# Fitting a minibinder to a DUF3592 domain protein

The surface covered by the binder lies mainly along a helical stretch near the N-terminus of the target, a DUF3592 domain-containing protein from Edaphobacter sp. This stretch is rich in leucine and isoleucine, and residues from strands and loops border it. The binder is a 63-residue minibinder with two helices.

Target sequence: MAGLVLDVLIEYLCRGITLMIRSIRSMKWPTTNAKVTGSERTSFACEVARISFSYKVADILYEGKQVVPFWSRNSAEQYVRFREPGTTVMVRVNPEDPGKSFLLDRVVSPGAGR

Starting binder: SEAEEHKRVALDIFSRQIKLLDSLMEEVRKKAETDPEARRNYEALKAFRSIAVELREKVEAAQ

Here is the predicted structure of the unmutated complex.
Amino acid sequence: MAGLVLDVLIEYLCRGITLMIRSIRSMKWPTTNAKVTGSERTSFACEVARISFSYKVADILYEGKQVVPFWSRNSAEQYVRFREPGTTVMVRVNPEDPGKSFLLDRVVSPGAGR
Amino acid sequence: SEAEEHKRVALDIFSRQIKLLDSLMEEVRKKAETDPEARRNYEALKAFRSIAVELREKVEAAQ
């Protein structure tokens, strides 16, 4: 159906642009290590990876979530596989509002492996 | 028609996205000259803009 293909393209663009805005707004934020607490692939109109993670700032535990769009199921699956719960990842954290964060693509250490 | 209305809505969405991308690219343009991360962001914005333009053209040409 032509409508379903169009919906996929629109969702990909909207999610991608949202992610780029967050990336740009976070460029000056300091980085910290975070622990992945959830990682899953979902597919509505387009393929997405949903990553949940936790980190501490001044001994307070915060949680963040990020949704990353992909063109293919394989790309989304690979992204999720390298970020299993327990994986250490790098995030930027807003120093004025530590509940706001941005997940970087860089993986510091693999989780349980496999 | 219903098809023409969906086409018009899609074209409006793409046009708004292109305008937003142009604004974001201008925001990072100067930093991209000296900051590798800003440069990567600028190139990604440019790639998304190219995709949005191509999609808008294809939707406009469709019957």

Every structure and binding effect described here is computed, not measured. Each mutant is made from the best design so far, called the baseline, and compared with it. The first baseline is the starting binder, which has no reliably modelled position on the target.

## 1. E27K

E27K reverses a charge on the binder's first helix, where Glu27 has no contacts that can yet be assigned. The mutant is predicted to be a weaker binder of the target than the baseline. Its placement is also uncertain, so contacts cannot explain the loss.

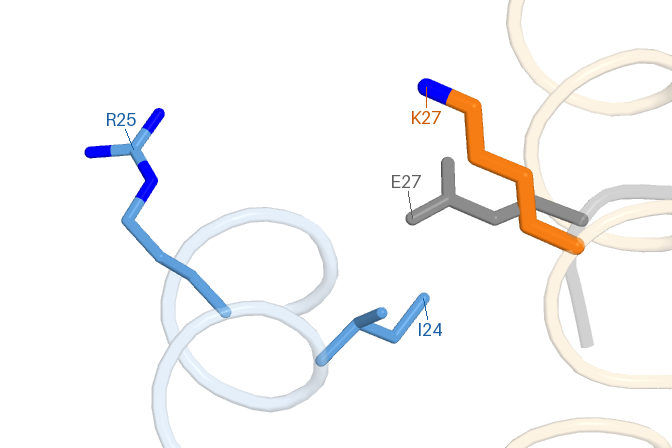
Close-up of E27K with target Ile24 and Arg25, showing the old side chain in gray, the new one in orange and target residues in blue. Throughout, dashed lines are the polar contacts of just the one model drawn; the text goes by what most predictions agree on, which may be fewer bonds.

## 2. I13L

I13L exchanges Ile13 of the first helix, whose partners are likewise unknown, for its isomer. The mutation leaves the design a weaker binder in the prediction. Leucine usually suits a helix well, but this mutant still finds no definite position on the target.

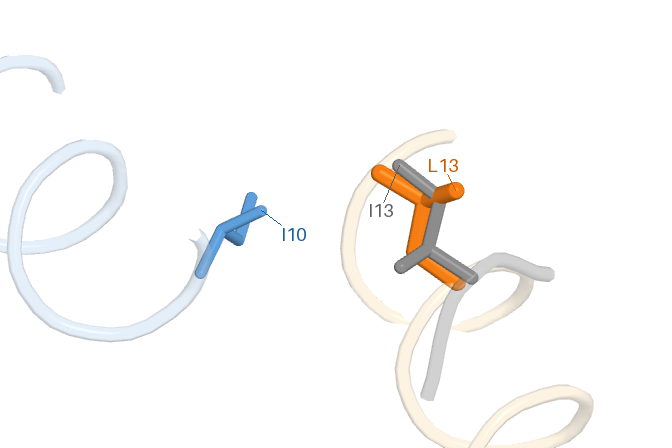
Close-up of I13L with target Ile10.

## 3. F14W

F14W enlarges the neighbouring aromatic residue, Phe14, also without assigned partners. Engineered into the baseline, the mutation is predicted to loosen binding. The complex remains too uncertain to suggest why.

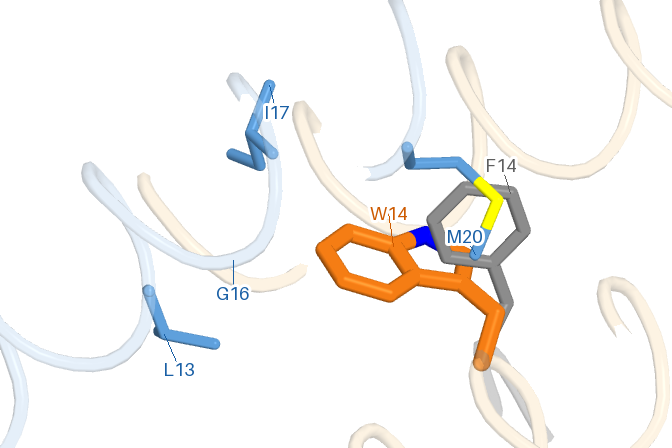
Close-up of F14W, the old binder laid onto the new pose, with target Leu13, Gly16, Ile17 and Met20.

## 4. I51R

I51R puts a long, charged side chain on the second helix in place of Ile51, whose contacts are undefined. Predicted binding after I51R is stronger. A credible complex now emerges, with Arg51 resting against Trp71 in a target loop. Arginine's flat, cationic end pairs well with aromatic rings, which may help settle the binder. I51R enters the baseline.

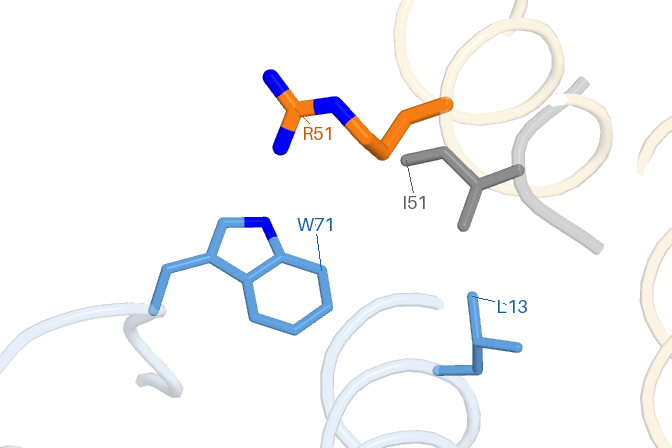
Close-up of I51R with target Leu13 and Trp71.

## 5. L24Q

L24Q makes a first-helix position polar where Leu24 lies against target Ile21 and Ile24. The mutant is predicted to be a far weaker binder, and its placement becomes unreliable. The likely cause is that two isoleucine side chains offer an amide nothing in return for the water it gives up.

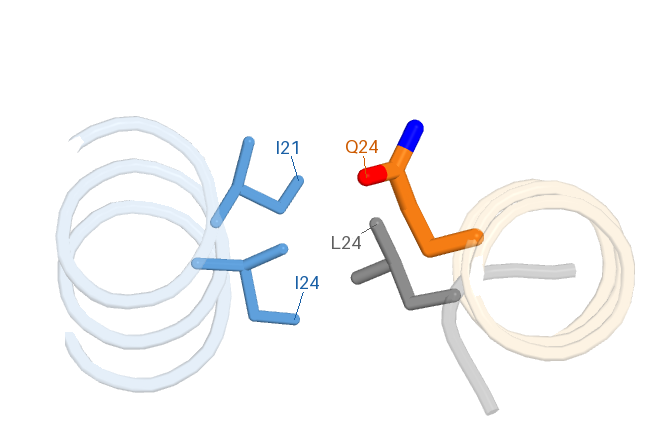
Close-up of L24Q with target Ile21 and Ile24.

## 6. V28W

One turn further along, binder Val28 also touches target Ile24. V28W leaves the design a much weaker binder in the model. No dependable complex remains, which suggests that the indole ring is too large for the space valine fills.

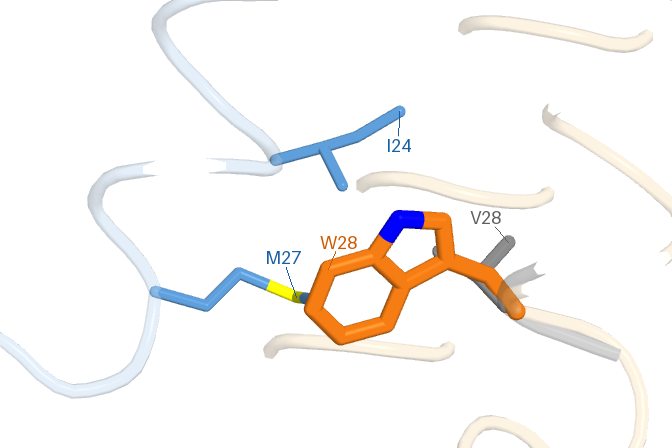
Close-up of V28W, the mutant laid onto the earlier design's pose, with target Ile24 and Met27.

## 7. F48I

F48I removes a second-helix ring that lies across target Tyr12, Leu13, Gly16 and Ile17. The mutation is predicted to loosen binding greatly, and the binder loses its defined position. Glycine leaves a hollow in a helix surface, and a broad ring probably covers it better than a short, branched side chain can.

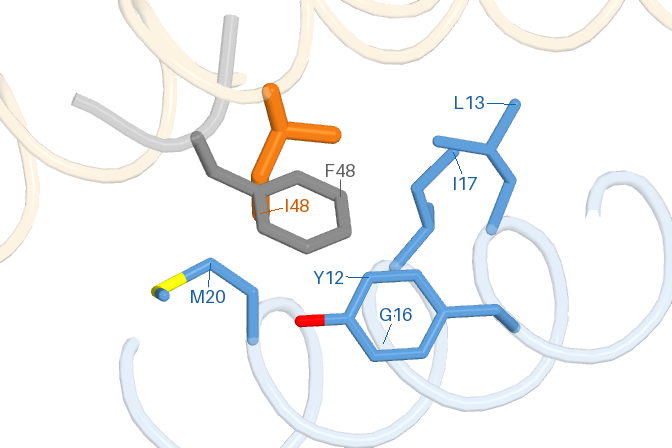
Close-up of F48I with target Tyr12, Leu13, Gly16, Ile17 and Met20.

## 8. K7P

K7P places proline early in the first helix, where Lys7 only grazes target Leu6. Computed binding after K7P is far weaker, with no settled arrangement of the two chains. So light a contact hardly accounts for this. Proline lacks a backbone NH and probably distorts the helix.

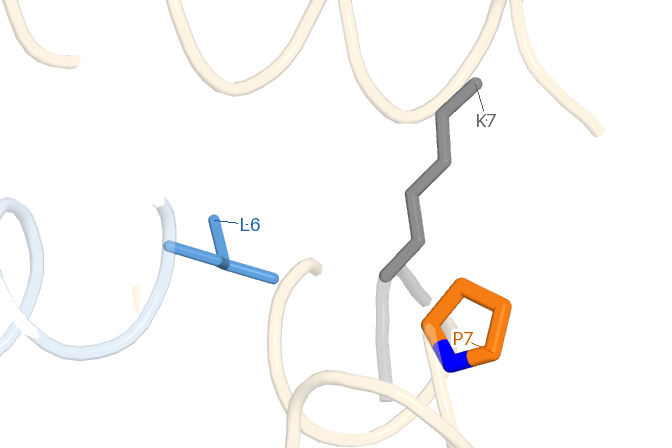
Close-up of K7P with target Leu6.

## 9. L55Y

L55Y introduces a ring into the second helix, where Leu55 meets target Leu9 and Trp71. As a variant of the baseline, it is predicted to be a weaker binder. Tyr55 keeps the same partners, so the contacts do not explain the loss, though a rigid ring may fit between them less well.

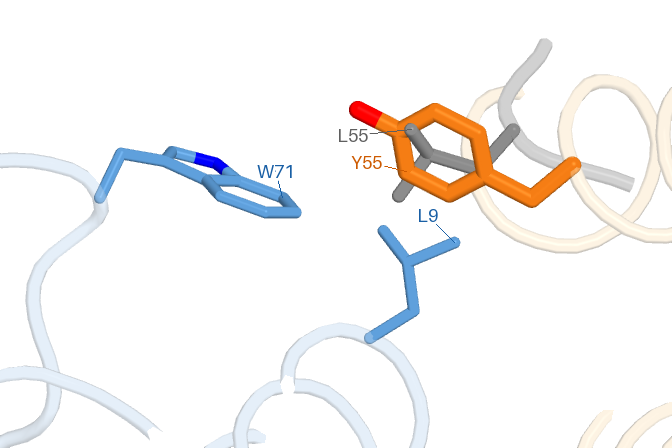
Close-up of L55Y with target Leu9 and Trp71.

## 10. F14W

F14W returns in the Arg51 background, where binder Phe14 sits against target Leu9 and Leu13. It leaves the design a weaker predicted binder, whose position is no longer clear. Both backgrounds thus favor phenylalanine, perhaps because tryptophan crowds this site.

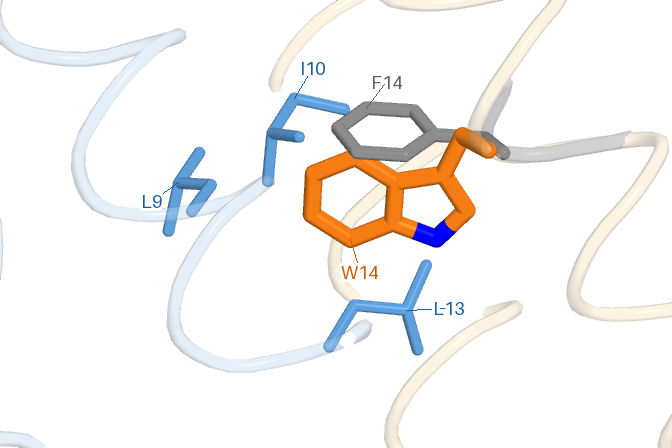
Close-up of F14W with target Leu9, Ile10 and Leu13.

## 11. E37R

E37R reverses the charge of Glu37, a second-helix residue that lies against Arg92 on a target strand and forms a salt bridge with it. The mutation is predicted to loosen binding sharply. The modelled complex becomes unreliable, plausibly because an attraction has turned into repulsion between two arginines.

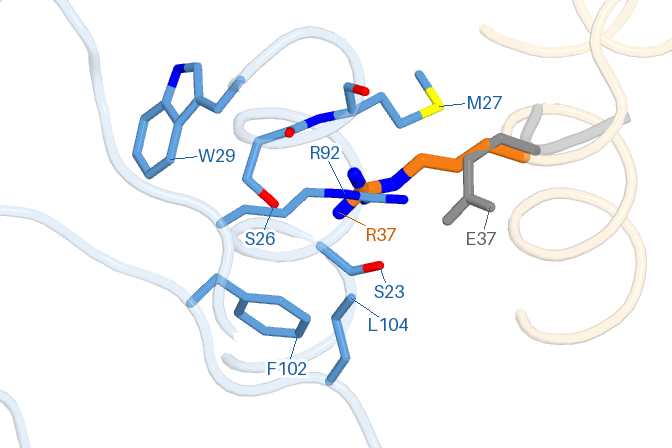
Close-up of E37R, the mutant laid onto the earlier design's pose, with target residues including Ser23, Met27, Arg92 and Leu104.

## 12. K7Q

K7Q substitutes a neutral, helix-friendly residue for the lysine that brushes target Leu6. Predicted binding after K7Q is weaker, and the placement is uncertain. The drop is smaller than with proline, but a broken helix is an unlikely cause here. Lysine's charge or length may matter in a way the contacts do not reveal.

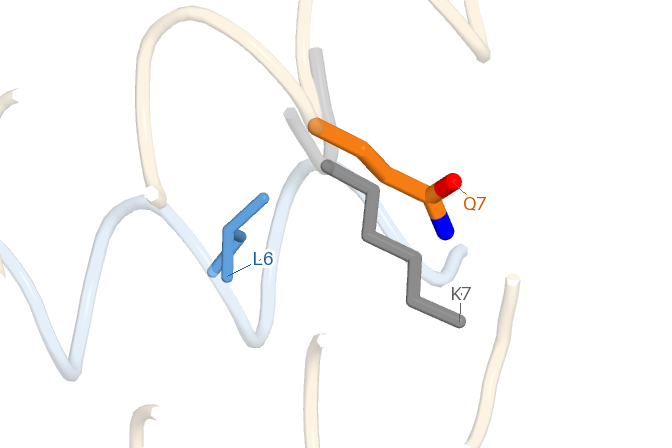
Close-up of K7Q with target Leu6.

## 13. V28F

V28F sets a phenyl ring where binder Val28 meets target Ile24. The mutant is computed to be a far weaker binder and has no trustworthy position. Together with V28W, this suggests that the site needs a compact side chain and that hydrophobicity alone is not enough.

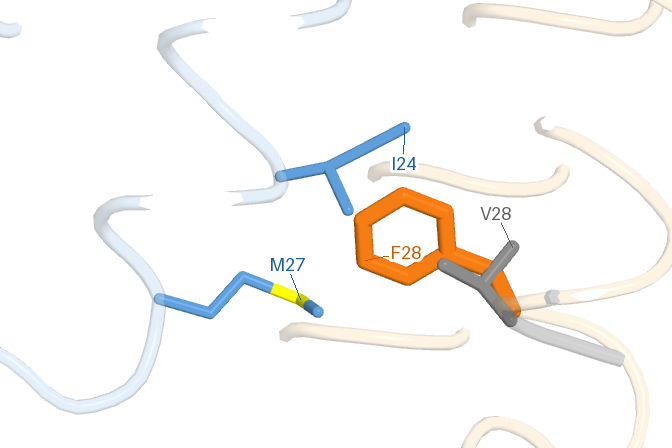
Close-up of V28F, the mutant laid onto the earlier design's pose, with target Ile24 and Met27.

## 14. R51S

R51S shortens the binder side chain that rests on target Trp71. It leaves the design a weaker binder in the prediction. Ser51 has no persistent partner. Elsewhere, binder Asp35 gains a salt bridge with target Lys28, while binder Glu37 stops packing against target Arg92. Arginine now outperforms both serine and isoleucine, consistent with a need for its reach or charge at Trp71.

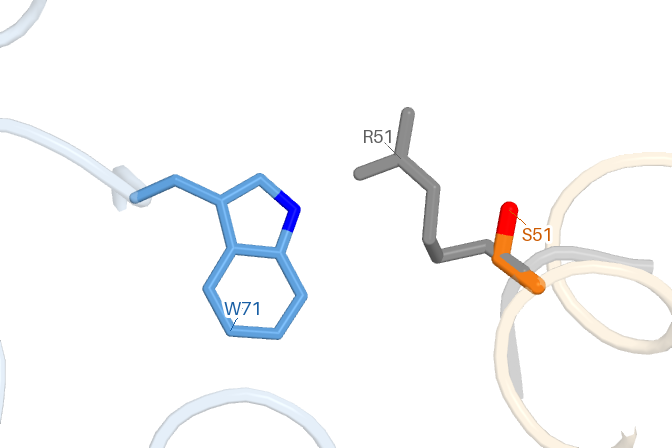
Close-up of R51S with target Trp71.

## 15. F48Y

F48Y adds a hydroxyl to the binder ring covering target Tyr12, Leu13, Gly16 and Ile17. Engineered into the baseline, the mutation is predicted to tighten binding greatly. Tyr48 keeps target Tyr12 and Gly16 but trades Leu13 and Ile17 for Met20. Binder Asn41 and Ala44 also close onto target Met20, and binder Phe14 reaches target Leu6.

No hydrogen bond from the hydroxyl to the target is evident. The gain may instead come from a better seating of the second helix, which retains the ring that F48I removed. F48Y joins I51R in the baseline.

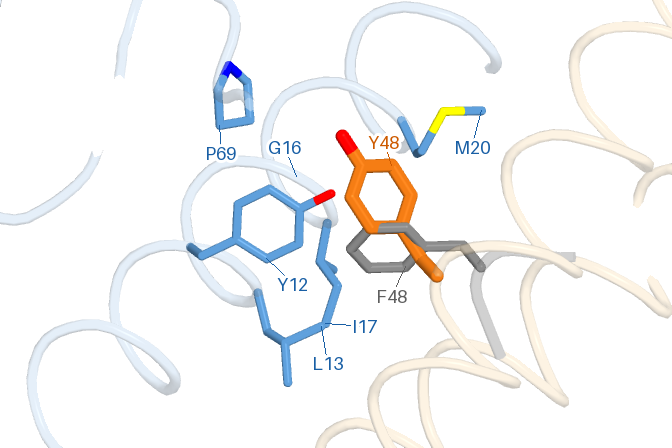
Close-up of F48Y with target Tyr12, Leu13, Gly16, Ile17, Met20 and Pro69.

## 16. A52N

A52N places a larger, polar residue on the second helix, where Ala52 touches target Leu13. Modelled binding after A52N is far weaker, and the binder is no longer securely placed. An amide probably fits poorly against leucine in a space sized for a methyl group, and asparagine is also a poor helix former.

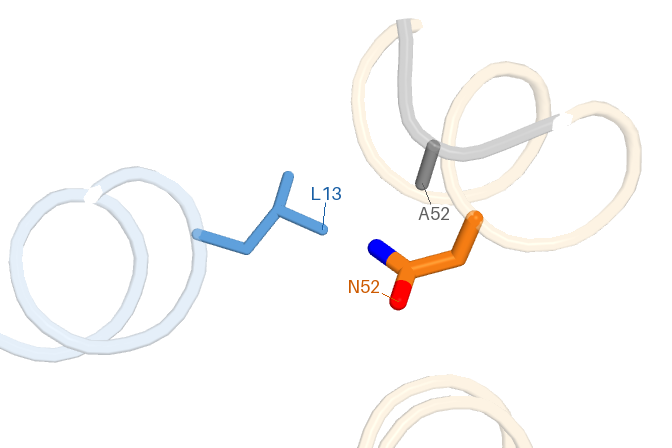
Close-up of A52N with target Leu13.

## 17. Q17N

Q17N removes one methylene from Gln17, which extends from the first helix to target Leu13 and Ile17. The mutant is predicted to be a much weaker binder. Asn17 touches the same residues, so the contacts leave the loss unexplained. Shorter reach or lower helix propensity could be responsible.

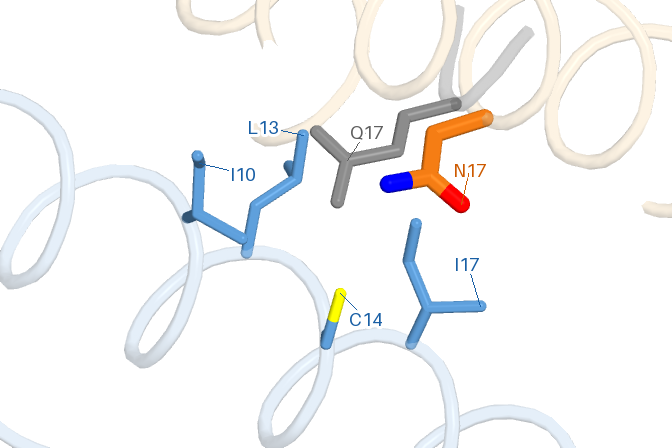
Close-up of Q17N with target Ile10, Leu13, Cys14 and Ile17.

## 18. L21F

L21F enlarges Leu21 of the binder's first helix, which contacts target Ile17. It leaves the design a stronger predicted binder. Phe21 spans both Leu13 and Ile17 of the target, although binder Phe14 loses touch with target Leu6. The ring probably helps by covering the residues that position 48 gave up on becoming tyrosine. L21F is carried into the baseline.

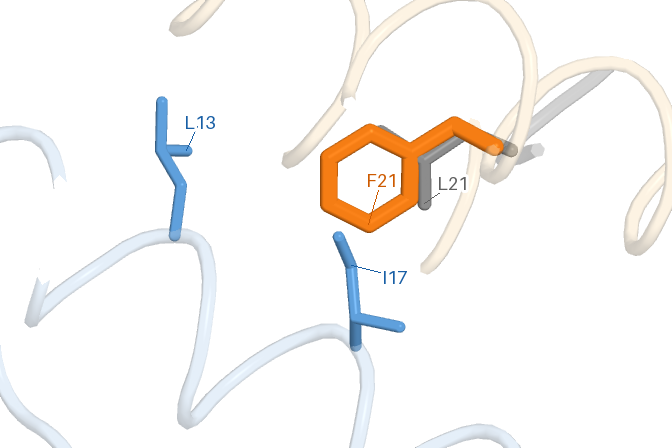
Close-up of L21F with target Leu13 and Ile17.

## 19. F21Y

F21Y adds a hydroxyl to the binder ring lying on target Leu13 and Ile17. The mutation is predicted to preserve binding at about the same level. Tyr21 keeps both partners, adds target Gly16, and hydrogen-bonds to the backbone of target Leu13 and Ile17. The cost of taking the hydroxyl out of water may cancel what these bonds provide. The baseline keeps Phe21.

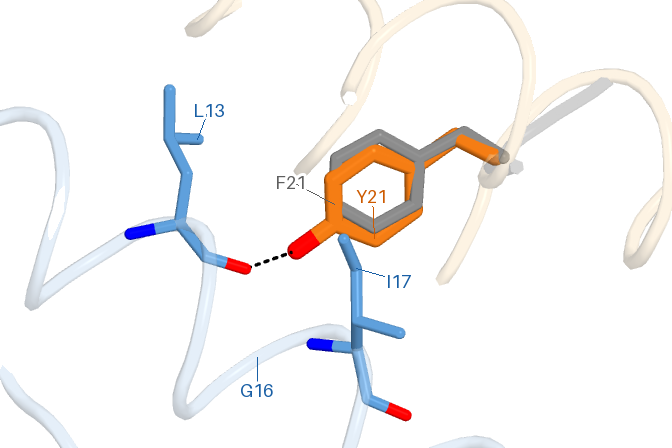
Close-up of F21Y with target Leu13, Gly16 and Ile17.

## What the target wants from a binder

The best design carries L21F+F48Y+I51R. It has a well-defined modelled interface and is predicted to bind far more strongly than the starting binder.

Final binder: SEAEEHKRVALDIFSRQIKLFDSLMEEVRKKAETDPEARRNYEALKAYRSRAVELREKVEAAQ

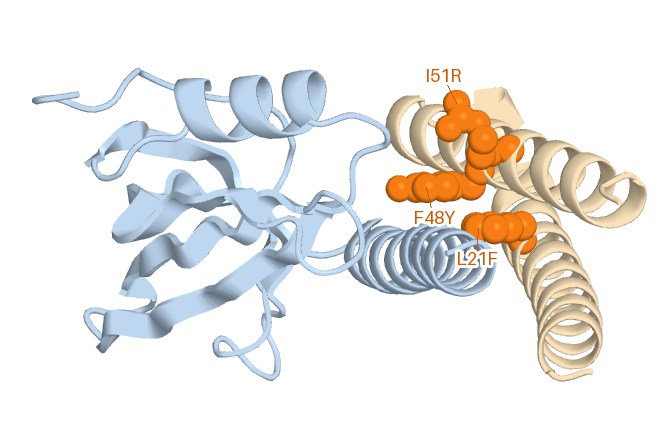
The whole final complex, with the target in pale blue, the binder in pale orange and the side chains that differ from the start as orange spheres.

The predictions favor closely fitted, mostly nonpolar coverage of the target's helical face. At the centre, binder position 48 needs a ring, preferably tyrosine, over target Tyr12, Gly16 and Met20. Position 21 takes phenylalanine or tyrosine over target Leu13 and Ile17. Around these rings, the favored binder residues are Phe14 on target Leu9, Ile10 and Leu13, Leu24 on target Ile21 and Ile24, and Leu55 on target Leu9 and Trp71. Binder Val28 and Ala52 are best kept small and nonpolar.

Polar residues are favored where they have specific partners: binder Arg51 against target Trp71, and binder Glu37 opposite target Arg92. Position 17 prefers glutamine to asparagine, and in the final model it hydrogen-bonds to the backbone of target Ile10. Binder His6 also hydrogen-bonds to target Asp7 and the Gly3 backbone, and binder Asn41 to target Ser23, though no mutant tests either position.

The predictions disfavor bulky rings at binder position 28, tryptophan at 14, tyrosine at 55, amides at 24 and 52, a positive charge at 37 and proline early in the first helix. Extra hydrogen bonds do not by themselves improve predicted binding; the fit of each side chain to its patch of the target appears to matter more.